A binder for this site must cover greasy side chains set among acidic ones, while also satisfying the backbone of an exposed strand edge. The target is a PqqD family peptide modification chaperone from Pontixanthobacter, possibly just one domain of it. Nothing is measured in a lab: structures and outcomes alike come from computer prediction.

Target: MSAIRKASGEFIETDVDDETIIVSLASGELFSVKETGLAIWKLIDGSRDRGQLITALSAAYSVDETEIAYDIDAFLTDAARAGLLA

Starting 63-residue minibinder: MSAAARAARKNRKYPPAYFEQIEKPAYWIEKIKAKKKKKEKLTPQDLEALALLIRLERKRKKQ

In silico complex, binder last:
Amino acid sequence: MSAIRKASGEFIETDVDDETIIVSLASGELFSVKETGLAIWKLIDGSRDRGQLITALSAAYSVDETEIAYDIDAFLTDAARAGLLA
Amino acid sequence: MSAAARAARKNRKYPPAYFEQIEKPAYWIEKIKAKKKKKEKLTPQDLEALALLIRLERKRKKQ
């Protein structure tokens, strides 16, 4: 499995309070990531495939990989559909 | 998704994985501008986001 990467040239992002706002350059769509979504987003740095991401967050929250894998998969699906992943 | 997976979602022991689409640029324009009121420095990313958000808000109002 190849590492997951952000499509860094396709959006701008900035941190405001406890969330990151993202603006798609292609579509002008606006997104907010926070809570566990922000933790996922920050771990997408080109160094981890899907399994490694699940393992890291499972350890961070002390929860079963099966439990958090669903949320991680849903997040990755949404981010990919928004054009934010390479 | 199985019924077991749905039940696990209801009893989650960690914060939600928020990824939400926001409809109105004005909400974010005001939040970024509020950093100046709190005497926080606006970053280059803040300024870039503001410029784009203001453009998008003007487009939305002209529809």

Each step changes the best design so far and is compared with it.

What does p.Ala49Val, in the binder's third helix, do to binding?

Prediction: It strengthens binding, and the change is kept. Alanine only grazes target Ile12 and Thr14, and valine, though larger, finds no lasting partner here. Binder Gln21 newly rests against target Glu29, but the contacts do not really explain the gain.

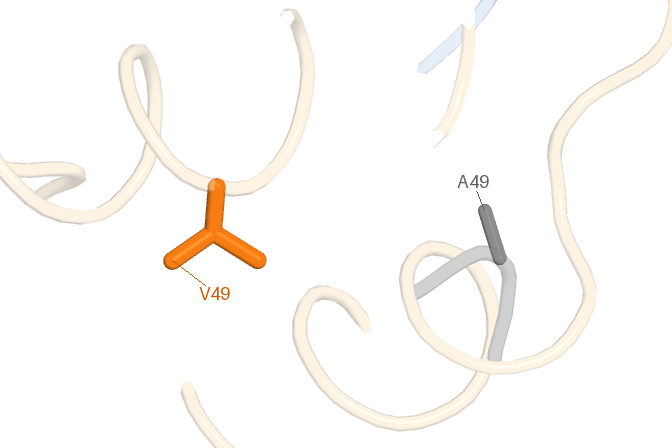
The p.Ala49Val site, with no target residue near enough to draw; close-ups show old side chains gray, new ones orange and target residues blue. Dashes in these pictures mark polar contacts in a single prediction; only those that persist from model to model count as bonds in the text.

How does p.Trp28Tyr, in the second helix, compare in affinity?

Prediction: It outperforms the best design so far and is carried forward. Tryptophan lies against target Val23 and Leu30. Tyrosine instead meets target Ile21 and Glu19 and hydrogen-bonds to Glu19 and Ser32, while binder Lys31 gains a salt bridge to target Asp17. A ring tipped with a hydroxyl probably suits this border between greasy and polar surface.

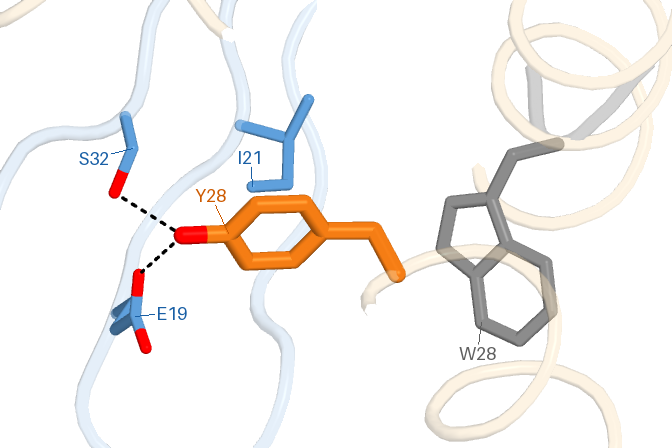
The change p.Trp28Tyr beside target Glu19, Ile21 and Ser32.

Which binds more strongly, the best design so far or a variant with p.Tyr14Thr, p.Glu20Asp and p.Leu56Gln?

Prediction: The existing design, by far. In the binder's loop, Tyr14 nestles among target Tyr61, Val63, Glu67, Ile68 and Asp71, hydrogen-bonding to Asp71 and the Glu67 backbone. Threonine reaches only Tyr61 and Val63, and the binder shifts. Its strand keeps the backbone bond from Asp20 to target Ser32, while helical Gln56 loses a faint touch on target Leu30. The missing ring is a likely culprit, though not isolated here.

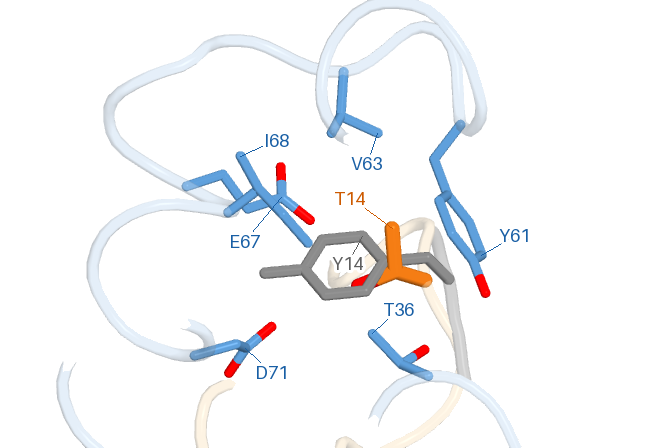
The change p.Tyr14Thr among target Tyr61, Val63, Glu67, Ile68 and Asp71.

Would p.Lys35Arg, in the second helix, tighten or loosen the grip?

Prediction: Loosen it. Both positively charged side chains hydrogen-bond to the backbone of target Asp15, so the direct contact offers no explanation. The bulkier arginine may disturb its neighbours, since binder Tyr28 loses its bond to target Ser32.

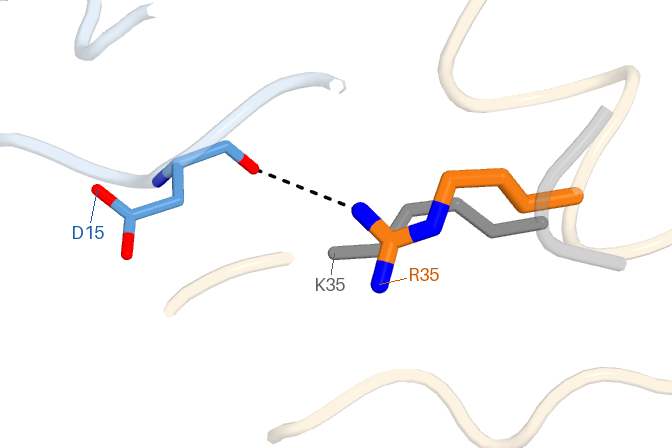
The change p.Lys35Arg beside target Asp15.

What effect does p.Asp46Glu, in the third helix, have on binding?

Prediction: Nothing notable, and aspartate stays. Its hydrogen bond to target Thr14 becomes simple contact with the longer glutamate, and binder Lys35 lets go of the target's Asp15 backbone. Neither bond seems essential.

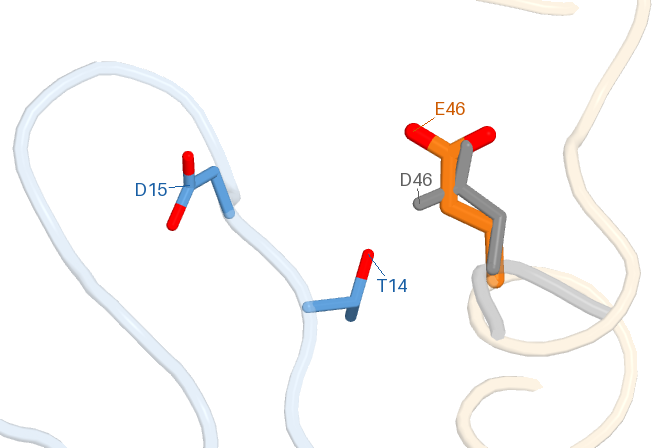
The change p.Asp46Glu near target Thr14 and Asp15.

How does the affinity of p.Pro15Thr, in the loop before the binder's strand, compare?

Prediction: It falls short. Proline leans on target Glu35 and Tyr61, its backbone bonding to Thr36. Threonine adds hydrogen bonds to Glu35 and Thr36 but leaves Tyr61, and binder Arg9 and Arg12 lose their salt bridges to target Asp71. Proline's rigidity may position this stretch, which could matter more than extra bonds.

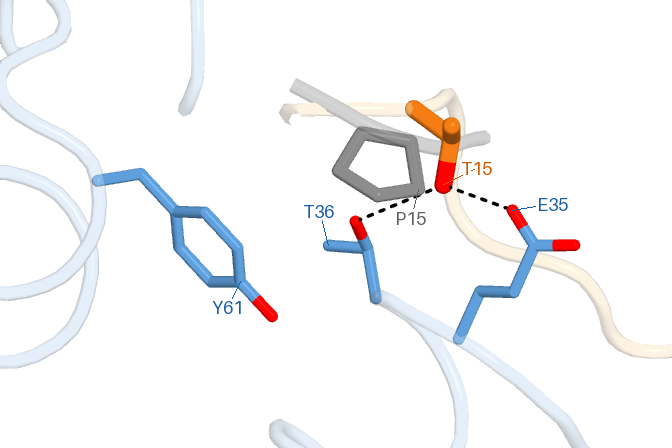
The change p.Pro15Thr with target Glu35, Thr36 and Tyr61.

Rank p.Leu56Ser, in the third helix, against the best design so far: which binds more strongly?

Prediction: The design with leucine. That side chain merely brushes target Leu30, and small, polar serine has no consistent partner. Binder Ile22 also loses contact with target Phe31 and Ser32, so leucine may help indirectly, by supporting the binder's shape.

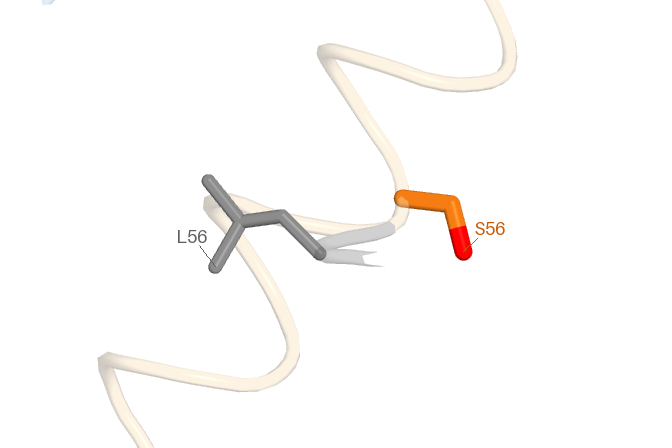
The p.Leu56Ser site, with no target residue near enough to draw.

Would p.Arg9Glu, p.Tyr28Arg and p.Asp46Glu together tighten or loosen the grip?

Prediction: Loosen it greatly, leaving no reliable placement for the binder. Beforehand, Arg9 in the first helix touches target Tyr70 and pairs with Asp71; glutamate would plausibly be repelled there. Arginine at binder position 28 also removes the ring against target Ile21. Since p.Asp46Glu alone is neutral, suspicion falls on the other two.

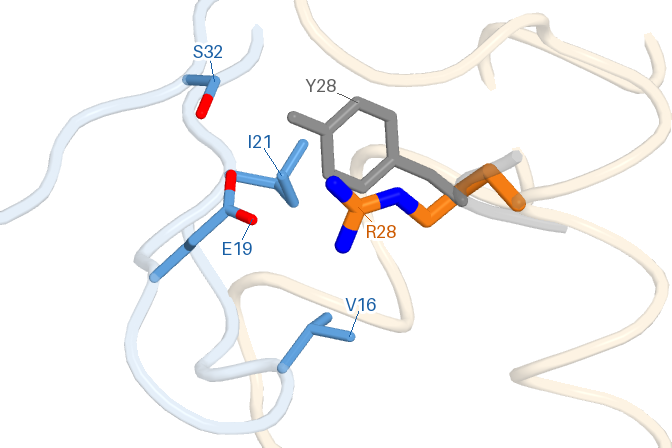
The change p.Tyr28Arg laid onto the earlier design's pose, near target Val16, Glu19, Ile21 and Ser32.

What do p.Tyr14Gln, p.Tyr18Gln and p.Leu53Val do to binding?

Prediction: They weaken it sharply, and the binder sits differently. Gln14 only skims the tyrosine's pocket. On the binder's strand, Gln18 still touches target Lys34 but loses the backbone bond to it and the contact with Ser32. In the third helix, Val53 no longer reaches target Leu30. Each change removes hydrophobic bulk, and their shares cannot be separated.

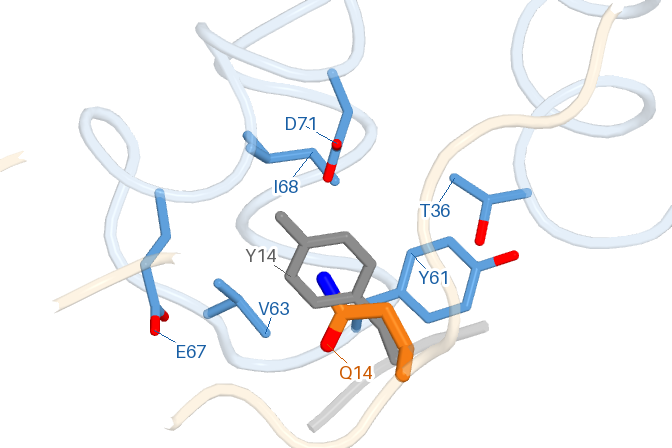
The change p.Tyr14Gln among target Tyr61, Val63, Ile68 and Asp71.

How does p.Tyr14Arg, in the binder's loop, compare in affinity?

Prediction: It is weaker. Arginine forms a salt bridge with target Asp71 but abandons Tyr61, Val63, Glu67 and Ile68, while binder Arg9 loses its own bridge to Asp71. Matching the charge apparently cannot replace filling the pocket.

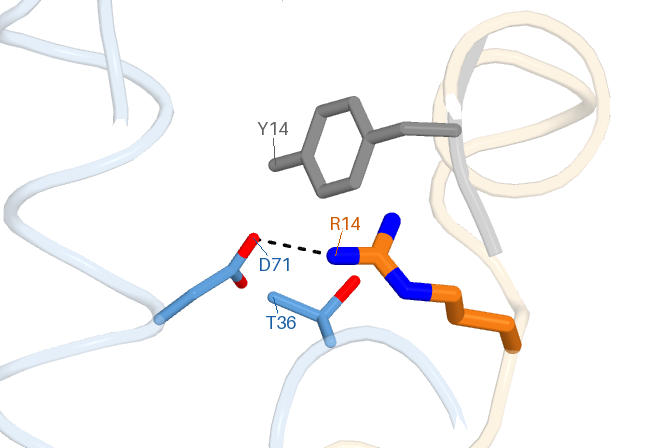
The change p.Tyr14Arg near target Thr36 and Asp71.

Which binds more strongly, p.Tyr14Val or the best design so far?

Prediction: The design with tyrosine. Valine keeps greasy contact with target Tyr61, Val63 and Ile68 and adds Thr36, but cannot hydrogen-bond to Asp71 or the Glu67 backbone. Hydrophobic character alone seems insufficient.

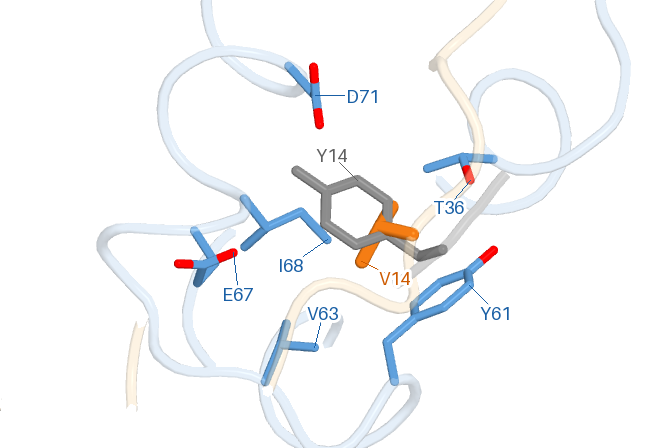
The change p.Tyr14Val among target Thr36, Tyr61, Val63, Glu67, Ile68 and Asp71.

Would p.Tyr14Ser tighten or loosen the grip?

Prediction: Loosen it. Serine has a hydroxyl but is too short to engage the pocket, and binder Tyr18 loses its backbone bond to target Lys34. Together, the substitutions suggest that this position needs both a ring to fill the space and a hydroxyl held at its far end.

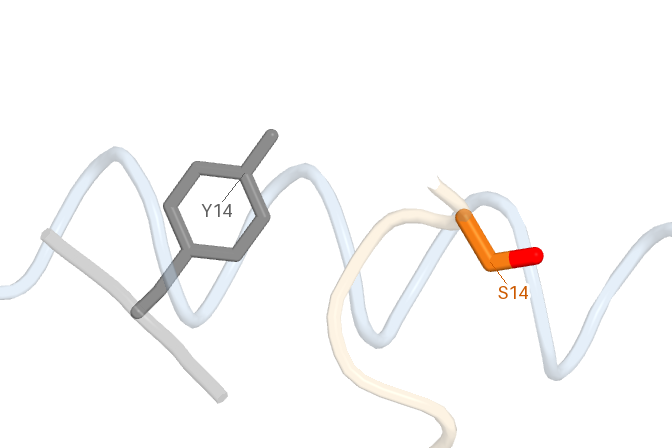
The p.Tyr14Ser site, with no target residue near enough to draw.

What does p.Ile32His, in the second helix, do to binding?

Prediction: It weakens binding greatly. Isoleucine rests on target Val16, whereas histidine makes no lasting contact. The binder moves, and its Tyr28 loses the bond to target Glu19. A flat, polar ring is probably a poor substitute for a branched aliphatic group at this greasy spot.

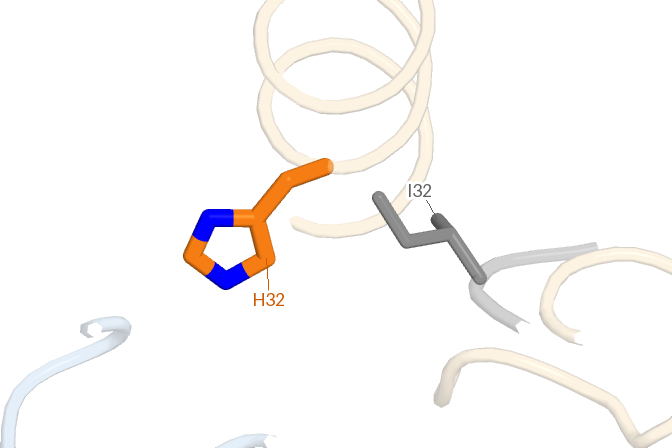
The p.Ile32His site, with no target residue near enough to draw.

How does a variant with p.Ala8Asn, p.Gln21Tyr and p.Lys35His compare in affinity?

Prediction: It falls far short. In the first helix, Asn8 loses alanine's glancing contact with target Glu67. On the strand, Tyr21 keeps target Phe31 and adds Glu29. His35 trades a bond to the target's Asp15 backbone for contact with Val16. Binder Tyr18 also loses its backbone bond to target Lys34, hinting at strained strand pairing, but no single change can be blamed.

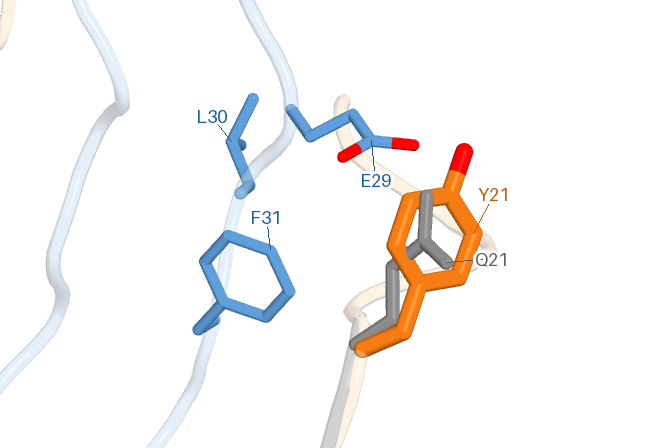
The change p.Gln21Tyr beside target Glu29, Leu30 and Phe31.

Rank a variant with p.Phe19Leu, p.Gln21Pro and p.Tyr28Trp against the best design so far: which binds more strongly?

Prediction: The existing design. From the binder's strand, Phe19 reaches into a pocket of target Phe31, Val33, Phe75, Asp78, Ala79, Ala82 and Leu84; the smaller leucine misses Val33 and Ala82. Pro21 still touches target Phe31, though proline generally suits strands poorly. Trp28 returns to target Val23 and Leu30 without tyrosine's hydrogen bonds. That reversal undoes an earlier gain, so the cost of the other changes is uncertain.

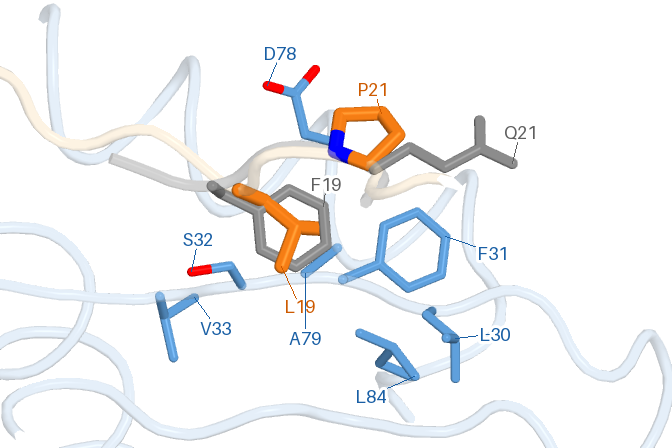
The changes p.Phe19Leu and p.Gln21Pro near target Phe31, Val33, Asp78, Ala79 and Leu84.

Would p.Phe19Pro tighten or loosen the grip?

Prediction: Loosen it a great deal. Proline retains target Phe31, Val33, Phe75 and Asp78 but not Ala79, Ala82 or Leu84, and neighbouring binder Tyr18 loses its backbone bond to target Lys34. Proline probably both underfills the pocket and distorts the strand.

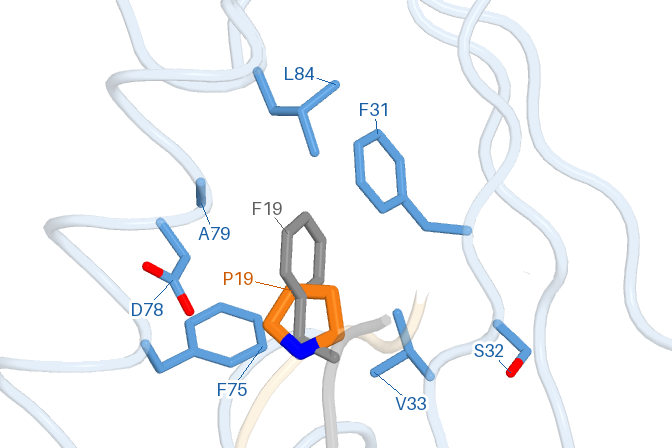
The change p.Phe19Pro among target Phe31, Val33, Phe75, Asp78, Ala79 and Leu84.

What do p.Ile22Val, p.Leu52Ala and p.Lys62Ala do to binding?

Prediction: They strengthen it, and all are kept. Just past the binder's strand, Val22 gives up target Ile21 but retains Leu30, Phe31 and Ser32, including the backbone bond to Leu30. In the third helix, Ala52 still meets target Val23, and position 62 stays clear of the target. Binder Gln21 gains a hydrogen bond to target Glu29, and binder Val49 reaches target Glu13. Smaller side chains may let the surfaces settle together, but the credit belongs to the set.

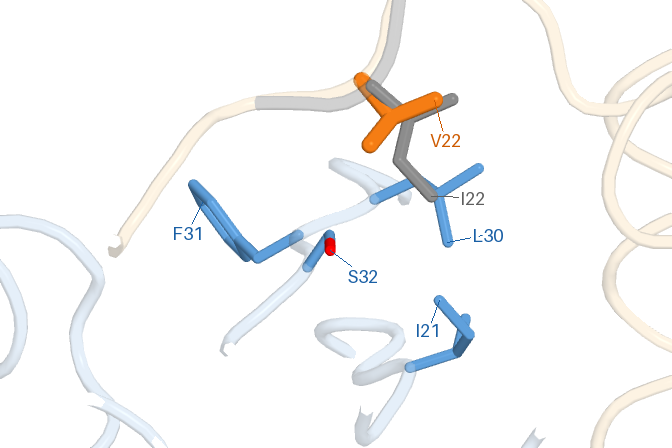
The change p.Ile22Val beside target Ile21, Leu30, Phe31 and Ser32.

How does a variant with p.Arg12Met, p.Lys33Arg and p.Asp46Glu compare in affinity?

Prediction: It is closely matched and is not adopted. In the loop, uncharged Met12 gives up arginine's salt bridge to target Asp71. Binder Arg9 loses its bridge too, but binder Arg6 forms one, perhaps compensating. Position 33, in the second helix, holds no target residue either way, and Glu46 again touches target Thr14 without a hydrogen bond.

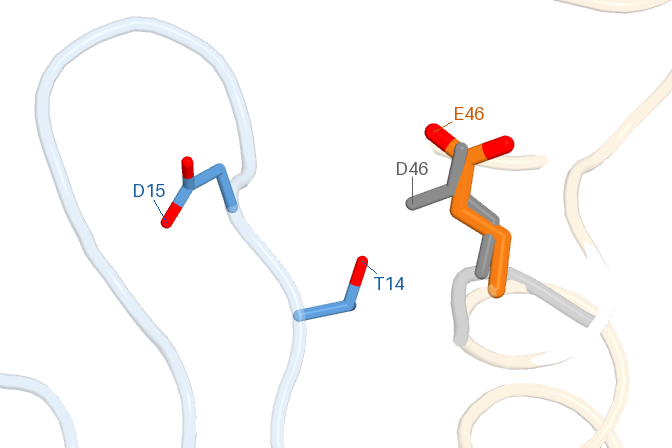
The change p.Asp46Glu with target Thr14 and Asp15.

The best design overall carries p.Ile22Val, p.Trp28Tyr, p.Ala49Val, p.Leu52Ala and p.Lys62Ala. Its interface is modelled with confidence, and its predicted binding is far stronger than that of the starting design.

Final design: MSAAARAARKNRKYPPAYFEQVEKPAYYIEKIKAKKKKKEKLTPQDLEVLAALIRLERKRKAQ

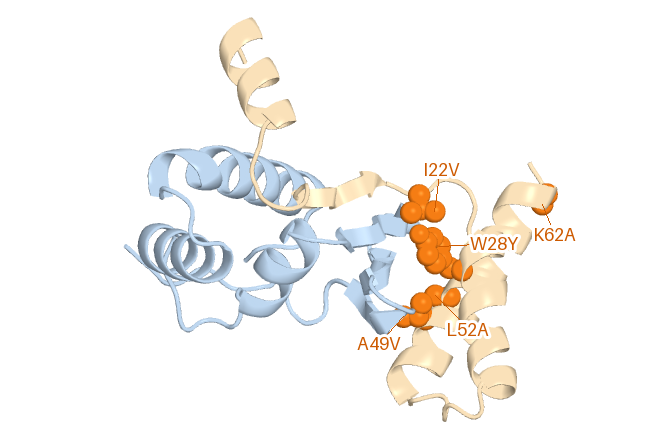
The final complex, target pale blue and binder pale orange, with side chains that differ from the start as orange spheres.

The predictions favor a binder that pairs its backbone with target Leu30, Ser32, Lys34 and Thr36 and anchors aromatic rings nearby. Binder Tyr14 supplies a ring and hydroxyl between target Tyr61 and Asp71, Phe19 fills the greasy pocket around target Phe31 and Phe75, and Tyr28 spans target Ile21 and Glu19. They also favor, on the binder, rigid Pro15, aliphatic Ile32 against target Val16, leucine at 56, lysine at 35, valine at 49 and the smaller residues at 22, 52 and 62 taken together. A positive charge near target Asp71 looks helpful, though its source may vary, and binder position 46 accepts either acid. The things to avoid are a small or flexible replacement for Tyr14, proline at binder position 19, and polar side chains in place of Ile32 or Leu56.